Shaping a helical minibinder against GrpE

The target is GrpE from Cellvibrio polysaccharolyticus: MEANVANEEFQEASAQEAAENAATANNSSDVEISIEALQAQLAALAGELVSAKEQALRSQAEAQNARRRAEQDVEKAHKYSLEKIINDLLPIVDNLERALGSIDTDNEALTATAEGIQLTLKSFTDALARHQVLVVNPQGEAFDPQFHEAVSAVPSPDVAPNTVINVFQKGYTLHGRLVRPAMVVVAKGA

The starting binder has 86 residues: SSIREIYRALREGFERFRELFEDIYETLASMYRRARRRGNDELAEVAFDNMEIIEEDLDALAELEEEVEEFMEEVEEEEEEEEEES

The predicted pose of the binder on its target:
């Protein structure tokens, strides 16, 4: 509003100054023209100030938006790196699970090792689960191709077709997104 | 609760895995020495092969631990900047 008023006053003063300079040669006209020219300049400067303030606010908003976008990009990069680290960890977890499955629990010398592996795996997966890194271990569940990969199908007359009868390798998700599918054996219709 | 807490859980888990793998390695090394003294070449070979697997896992853990430490430092710097701006 003020910028529009100041611009109109400036334009009027400039037109009046030119007309008065053309019509008169005395000092009284020069003084009046000079005052009107100054008023027009003040109005123009007021308009420029409003415009500059609006530009500064717009630039500030644009900078905030650019910063927000950059922060989102960094977060996405961290999630990608986290998925990579989890994927590189999974073979190590698989080796521990394989070791646990091969330990003879009747051997008292190995019982402490088996318990240590079991507690460590449980503590680790529980800590990750609290932060939405979840194990996919669908023993006895229906086969779901979104989260499971069937490595074989075995005739199993006592179980419904497409039921997971064995989990060969556990899968994992991060915030519901698949990191690795569970490798499973499914029941085949008899 | 987010990415930083997941990295912290990974760091703690890696420390536990390292301790466990080192214990398994010592057990395998003892089995290897006993098998060699008794002339049981088959058991000695099994123990040795599994010791190599454990060494590879320890090396992989070291690389993962380094990656997690680098990200933890980066995330801490970013969170400090965010808190100062709020």
């Amino acid at each position: 509003m003020e910028a529009n008023v100041a611009n109109e006053e400036f334009q009027e003063a400039s037109a009046q100054e030119a007309a008065e300079n053309a019509a008169t040669a005395n000092n009284s006209s020069d003084v009046e023209i000079s005052i009107e020219a100054l008023q027009a300049q003040l109005a123009a400067l007021a308009g420029e100030l409003v415009s500059a303030k609006e530009q500064a606010l717009r630039s500030q908003a644009e900078a905030q938006n650019a910063r927000r976008r950059a922060e989102q990009d960094v977060e996405k990069a961290h999630k990608y790196s986290l998925e990579k680290i989890i994927n590189d960890l999974l073979p190590i977890v698989d080796n521990l699970e394989r070791a646990l499955g091969s330990i003879d629990t009747d051997n008292e010398a190995l019982t402490a090792t088996a318990e240590g592996i079991q507690l460590t795996l449980k503590s680790f997966t529980d800590a990750l689960a609290r932060h939405q890194v979840l194990v996919v271990n669908p023993q006895g569940e229906a086969f779901d191709p979104q989260f499971h990969e069937a490595v074989s199908a075995v005739p199993s007359p006592d179980v419904a077709p497409n039921t997971v009868i064995n989990v060969f390798q556990k899968g994992y998700t991060l915030h519901g997104r698949l990191v690795r599918p569970a490798m499973v054996v499914v029941a085949k219709g008899a | 609760s987010s990415i930083r807490e997941i990295y912290r859980a990974l760091r703690e888990g890696f420390e536990r895995f390292r301790e466990l793998f080192e214990d398994i390695y010592e057990t395998l090394a003892s089995m290897y020495r006993r098998a060699r003294r008794r002339g049981n070449d088959e058991l000695a070979e099994v123990a040795f092969d599994n010791m190599e697997i454990i060494e590879e896992d320890l090396d992989a853990l070291a690389e993962l631990e380094e990656e997690v430490e680098e990200f933890m430092e980066e995330v801490e710097e970013e969170e400090e900047e965010e808190e100062e701006e709020s």

The site is a mostly helical surface of the target. One stretch runs from V74 to A99 and includes hydrophobic L82, I85, L89, I92 and L96 alongside charged K84 and D88. Another runs from L110 to H131 and includes I117, T120 and F124, with V133 on a nearby strand. The binder faces them with two helices, the first carrying I6, L10, F17 and L20, the second D57, L64, E67 and F71.

All structures and outcomes here are computed, and none has been tested experimentally. Each design is compared with the working design, meaning the best so far, and mutations always refer to the binder.

The first design makes F14Y and F21A, and is expected to reduce affinity. In the binder's first helix, F14 originally rests against target L89, and F21 against target I92 and L96. The variant cannot be placed reliably, so its contacts are unknown. Adding a hydroxyl near one hydrophobic patch or removing a ring from another could each be costly.

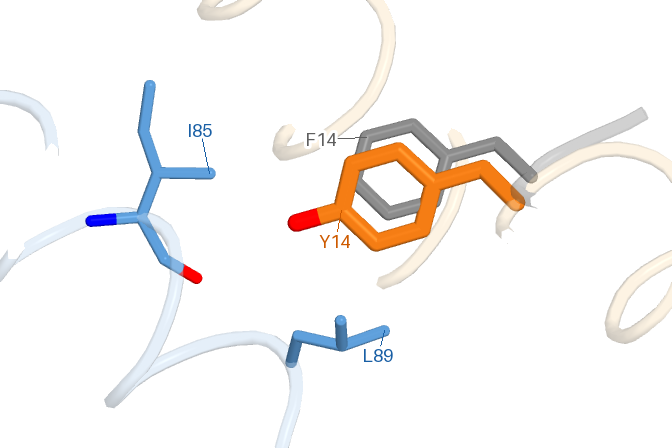
F14Y near target I85 and L89, overlaid on the earlier pose, with the old side chain gray, the new one orange and target residues blue. Each close-up shows one of several predicted models, with close polar atoms joined by dashes; the description keeps to bonds found in a majority of the models.

Combining F14W, L20I, E74N and V75S gives a predicted loss, again with no dependable pose. Binder E74 and V75 have little or no contact to give up. Suspicion therefore falls on the bulkier ring at 14 and on the reshaping of L20, which normally meets target L96, I117 and T120. The starting sequence remains the working design.

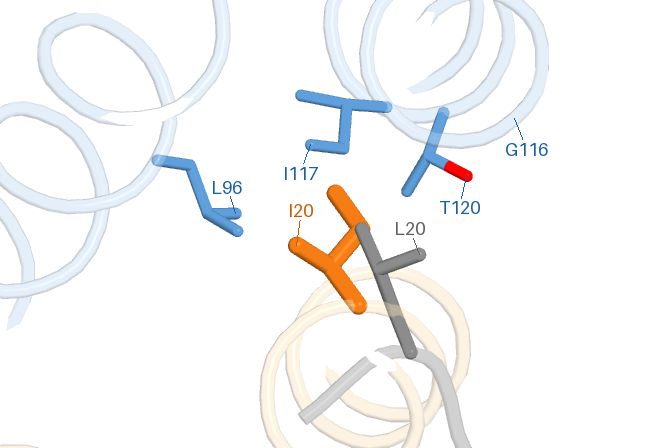
L20I beside target L96, I117 and T120, overlaid on the earlier pose.

Y7L with L10I is expected to enhance affinity greatly. Binder L7 keeps contact with target L82, but gives up the tyrosine's hydrogen bond to that residue's backbone and its contact with I85. Position 10 switches from target F124 and L128 to L89. On the second helix, binder F71 now reaches target L82, and binder E78 hydrogen-bonds to target H78. The helices may settle better with these aliphatic side chains, though neither mutation can be credited alone. Both enter the working design.

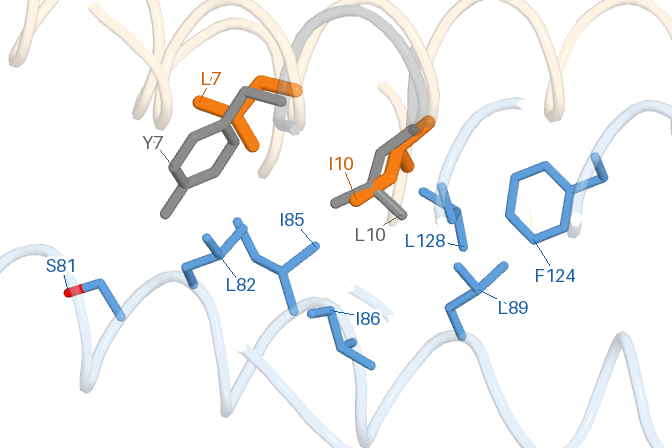
Y7L and L10I among target L82, I85, L89, F124 and L128.

Next come L20I, L64I, E67N and E78Q, for a large predicted loss. The binder adopts a different pose. Position 20 leaves target L96, G116, I117 and T120 for I85 and L89, while position 64 moves from target D88 and L89 to T120. Binder N67 has no lasting partner, and Q78 loses the hydrogen bond to target H78. Isoleucine branches closer to the backbone than leucine, which may spoil the original fit.

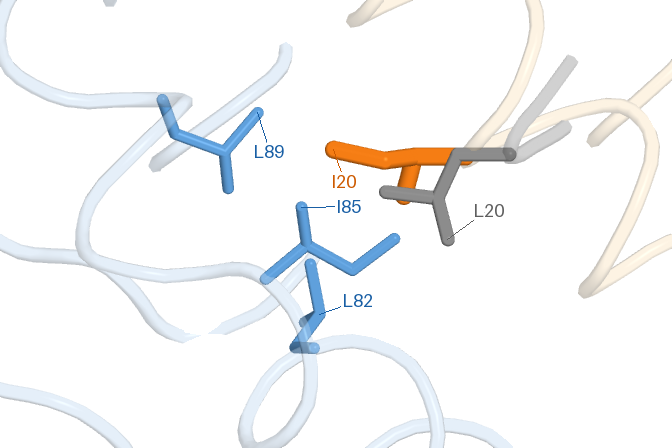
L20I near target L82, I85 and L89, with the earlier binder overlaid on the variant's pose.

With I24L and D57S, predicted affinity is essentially unchanged. Binder I24 only grazes the target, whereas L24 reaches its A99, L100, I103 and I117. Serine at 57 preserves the hydrogen bond to target N95, so that bond does not need a charge. Losses elsewhere, including binder E5's hydrogen bond to target H131, may offset the added packing. Neither mutation is kept.

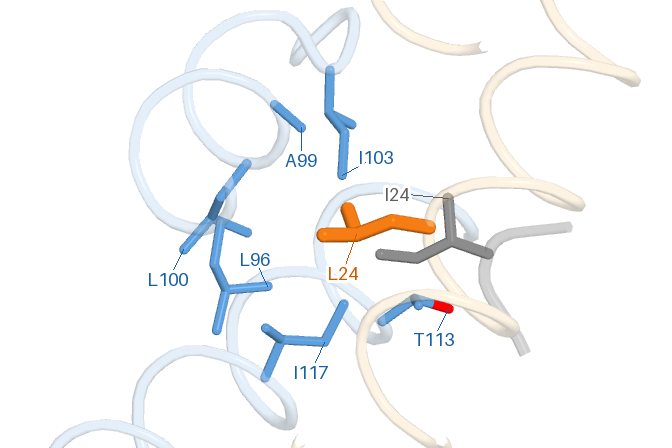
I24L among target A99, L100, I103 and I117.

F14L and T27I together bring a large predicted gain. Leucine at 14 retreats to a light touch on target L89. At 27, a threonine that scarcely reaches target L110 becomes an isoleucine lying against L110 and T113, plausibly because a hydrocarbon suits this patch better than a hydroxyl. Binder F17 also trades target L89 for L121, and binder L64 regains target I85. The working design takes both mutations.

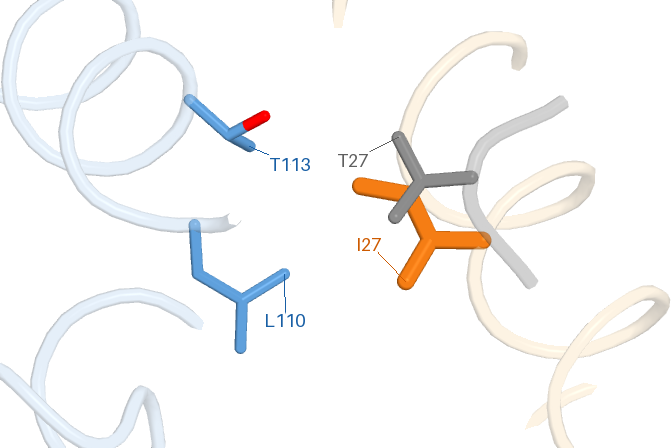
T27I beside target L110 and T113.

The pair E67D and E80A leaves expected affinity about where it was. The shorter aspartate loses binder E67's salt bridge to target K84 and stays near the like charge of target D88. Position 80 has no regular contact in either form. The salt bridge therefore looks dispensable, at least while an acid remains here. The working design stays the same.

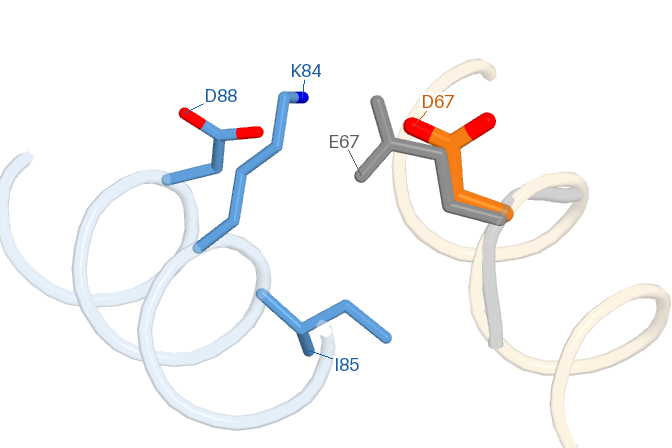
E67D near target K84, I85 and D88.

A9L plus F17W is expected to reduce affinity sharply. Leucine at 9 firms up faint contacts with target A127 and L128. Binder F17 sits centrally, among target V93, L96, T120, L121 and F124; tryptophan adds L89 and I92 but lets go of T120, and neighboring binder L20 loses target L96. The larger ring may push the surfaces apart, although A9L could contribute. Touching more residues does not guarantee a better fit.

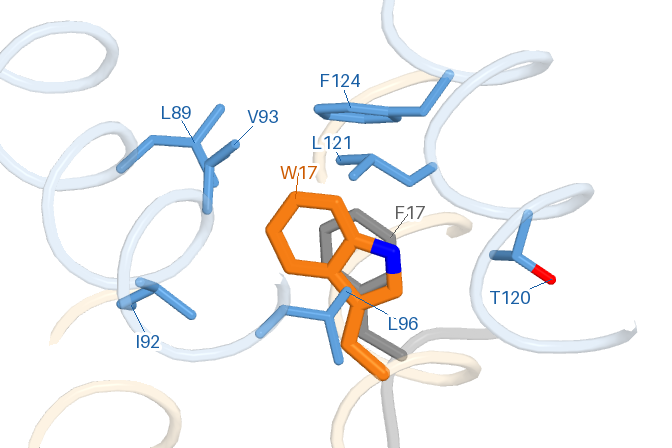
F17W surrounded by target L89, I92, V93, L96, T120, L121 and F124.

A predicted loss follows from I6T and D57W. Threonine at 6 stays against target L82 and H131 and hydrogen-bonds to the histidine, but no longer reaches V133. Tryptophan at 57 lies against target N95 without the aspartate's hydrogen bond. Binder F17 also loses target L121, and binder I27 loses target L110. The new polar contact apparently cannot repay what is surrendered.

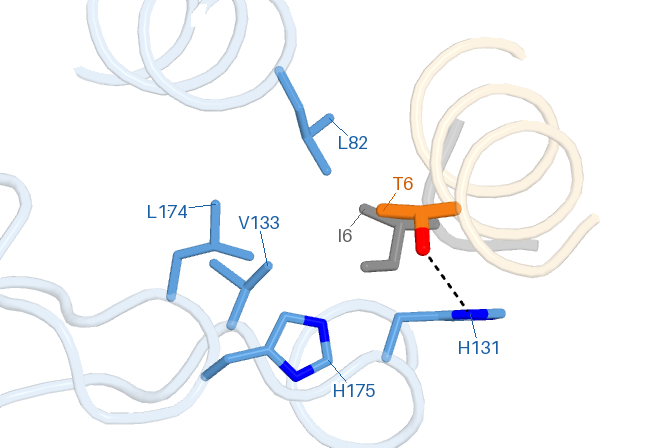
I6T beside target L82, H131 and V133.

The next design carries I6L, A9V, I24L and N50Y, and is expected to enhance affinity. Binder L6 retains target L82, H131 and V133, V9 makes firm contact with target A127, and L24 settles against target T113 and I117. Position 50 has no consistent partner before or after. Modestly closer hydrophobic packing is a reasonable explanation, though I24L brought no net benefit when paired with D57S. The whole set joins the working design.

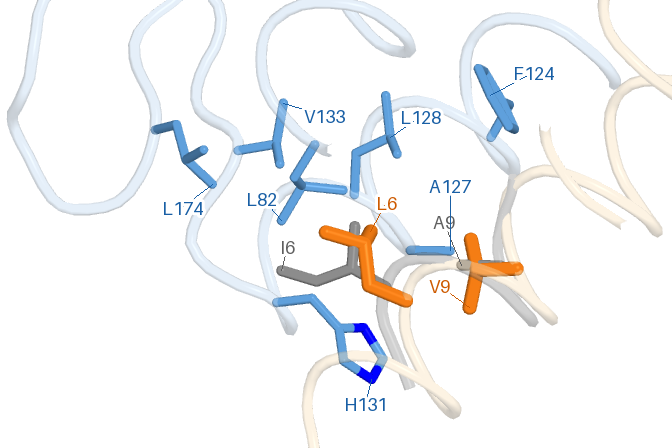
I6L and A9V near target L82, A127, H131 and V133.

I10Y with E67L produces a large predicted loss. Binder I10 had contacted target L89, and E67 had paired with target K84. No trustworthy pose emerges to show what replaces these contacts. Tyrosine may be too bulky and polar for the hydrophobic surroundings of position 10, and leucine offers nothing to the charges near 67.

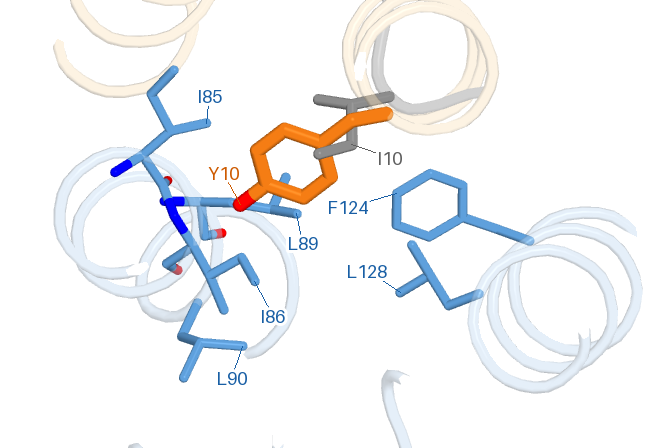
I10Y among target I85, L89, F124 and L128, overlaid on the earlier pose.

R16H and V68W are expected to reduce affinity. Binder R16 leans on target T120 and V68 on target I85, and both contacts become marginal after mutation. Histidine lacks arginine's long, flexible reach, while tryptophan may be unable to tuck into the space that valine occupies.

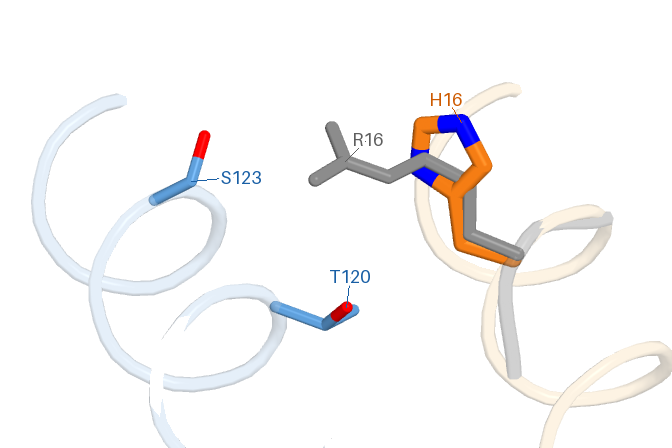
R16H near target T120 and S123.

For E5M, F21L, L24A and L64I, the result is a predicted loss. Methionine at 5 improves contact with target H131, but the other positions give ground. Binder L21 loses target I92 and only brushes L96, A24 falls short of target T113 and I117, and I64 keeps target D88 and L89 but drops I85. Thinner packing along both helices probably outweighs the added contact.

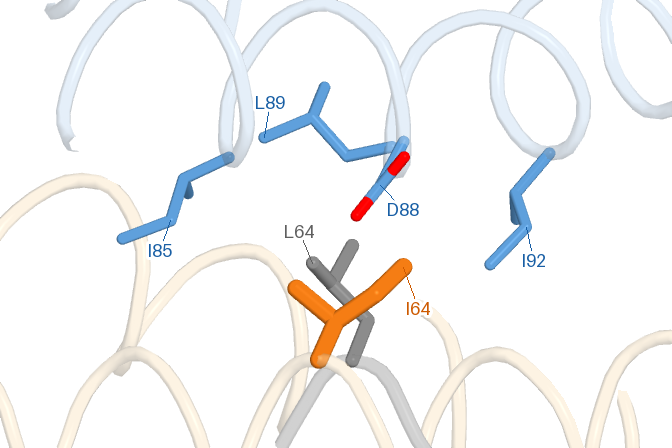
L64I beside target I85, D88, L89 and I92.

Introducing L7I, V9F, R16Q and E67K is expected to reduce affinity substantially. Locally, much looks attractive: binder I7 contacts target I85, F9 reaches target F124 as well as A127, and K67 replaces the salt bridge to target K84 with one to D88. However, binder Q16 hardly meets target T120, and binder L6, F17 and L20 lose target V133, L121 and L96, respectively. Extra bulk at 9 may displace the first helix, but the mutations cannot be separated.

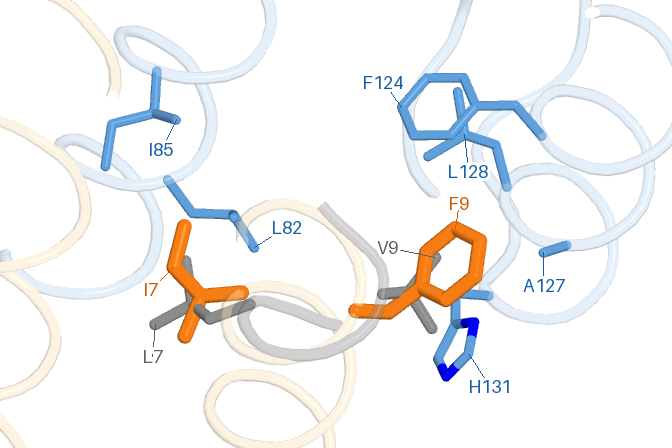
V9F and L7I near target L82, I85, F124 and A127.

L7F paired with I27A gives a large predicted loss. Phenylalanine at 7 presses against target L82 and I85, while binder F71 loses those same residues, suggesting that the rings compete for space. Alanine at 27 abandons target T113 and nearly loses L110. Either effect could matter, and both fit the earlier predicted gains from designs with a smaller residue at 7 or a more hydrophobic one at 27.

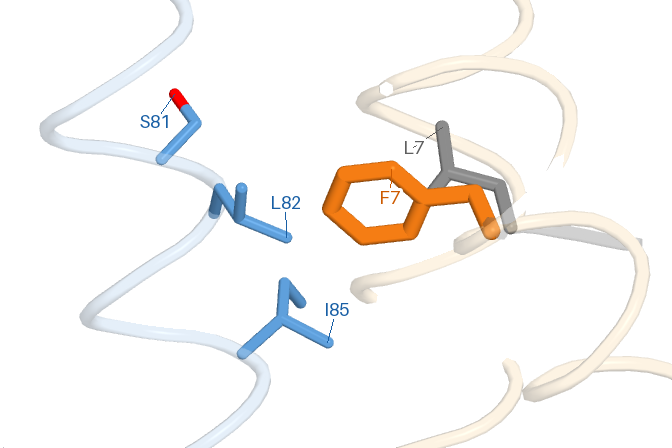
L7F beside target S81, L82 and I85.

L64K and E67Q are expected to reduce affinity greatly. Lysine at 64 forms a salt bridge with target D88 but gives up leucine's contacts with target I85 and L89. Glutamine at 67 loses the bridge to target K84 and finds no stable alternative. Since E67D shed that bridge with little effect, the lost hydrophobic contact at 64 is the likelier cause, although removing the acid may also count.

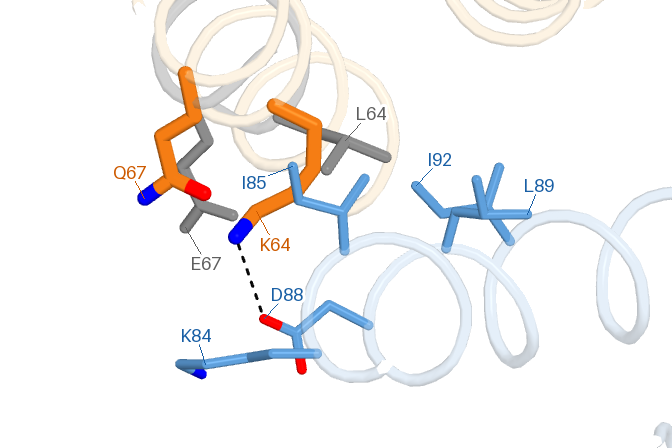
L64K and E67Q near target K84, I85, D88 and L89.

The best design overall carries I6L, Y7L, A9V, L10I, F14L, I24L, T27I and N50Y. It shows a large predicted gain over the start, with a confidently modelled interface: SSIRELLRVIREGLERFRELFEDLYEILASMYRRARRRGNDELAEVAFDYMEIIEEDLDALAELEEEVEEFMEEVEEEEEEEEEES

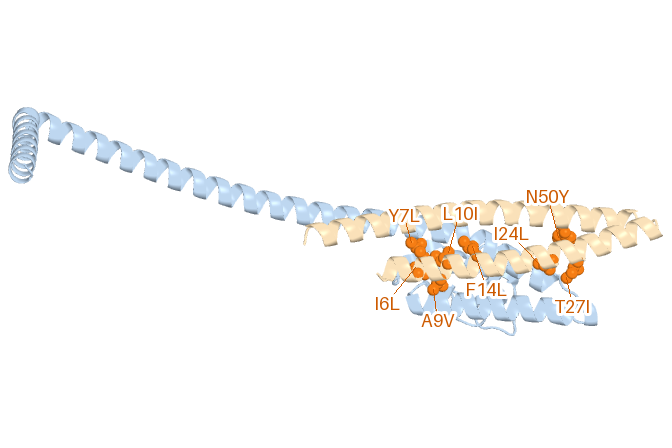
The final complex, with the target pale blue, the binder pale orange and side chains that differ from the start as orange spheres.

For this target, the predictions favor a continuous hydrophobic face built from well-fitted side chains. At its center, binder F17, L20 and F21 together cover target I92, V93, L96, I117, T120, L121 and F124. Medium aliphatic residues suit the rest of the first helix: L6 against target L82, H131 and V133, V9 against A127, I10 against L89, and L24 and I27 against L110, T113 and I117. Leucine is favored at binder positions 7 and 14 despite making little contact, and R16 supplies a long side chain beside target T120.

On the binder's second helix, the predictions favor hydrophobic L61, L64, V68 and F71 along target L82, I85, L89 and I92. At the edges, binder D57 and E78 hydrogen-bond to target N95 and H78. An acid at 67 is the cautious choice, since every design without one shows a large predicted loss, though each carries other mutations too.

The predictions argue against aromatic rings at binder positions 7, 9, 10 and 68, tryptophan at 17, isoleucine at 20 or 64, and smaller side chains at 21, 24 and 27. They also disfavor exchanging hydrophobic contact for a hydrogen bond or salt bridge. Because mutations always come in groups here, these preferences remain inferences about individual positions.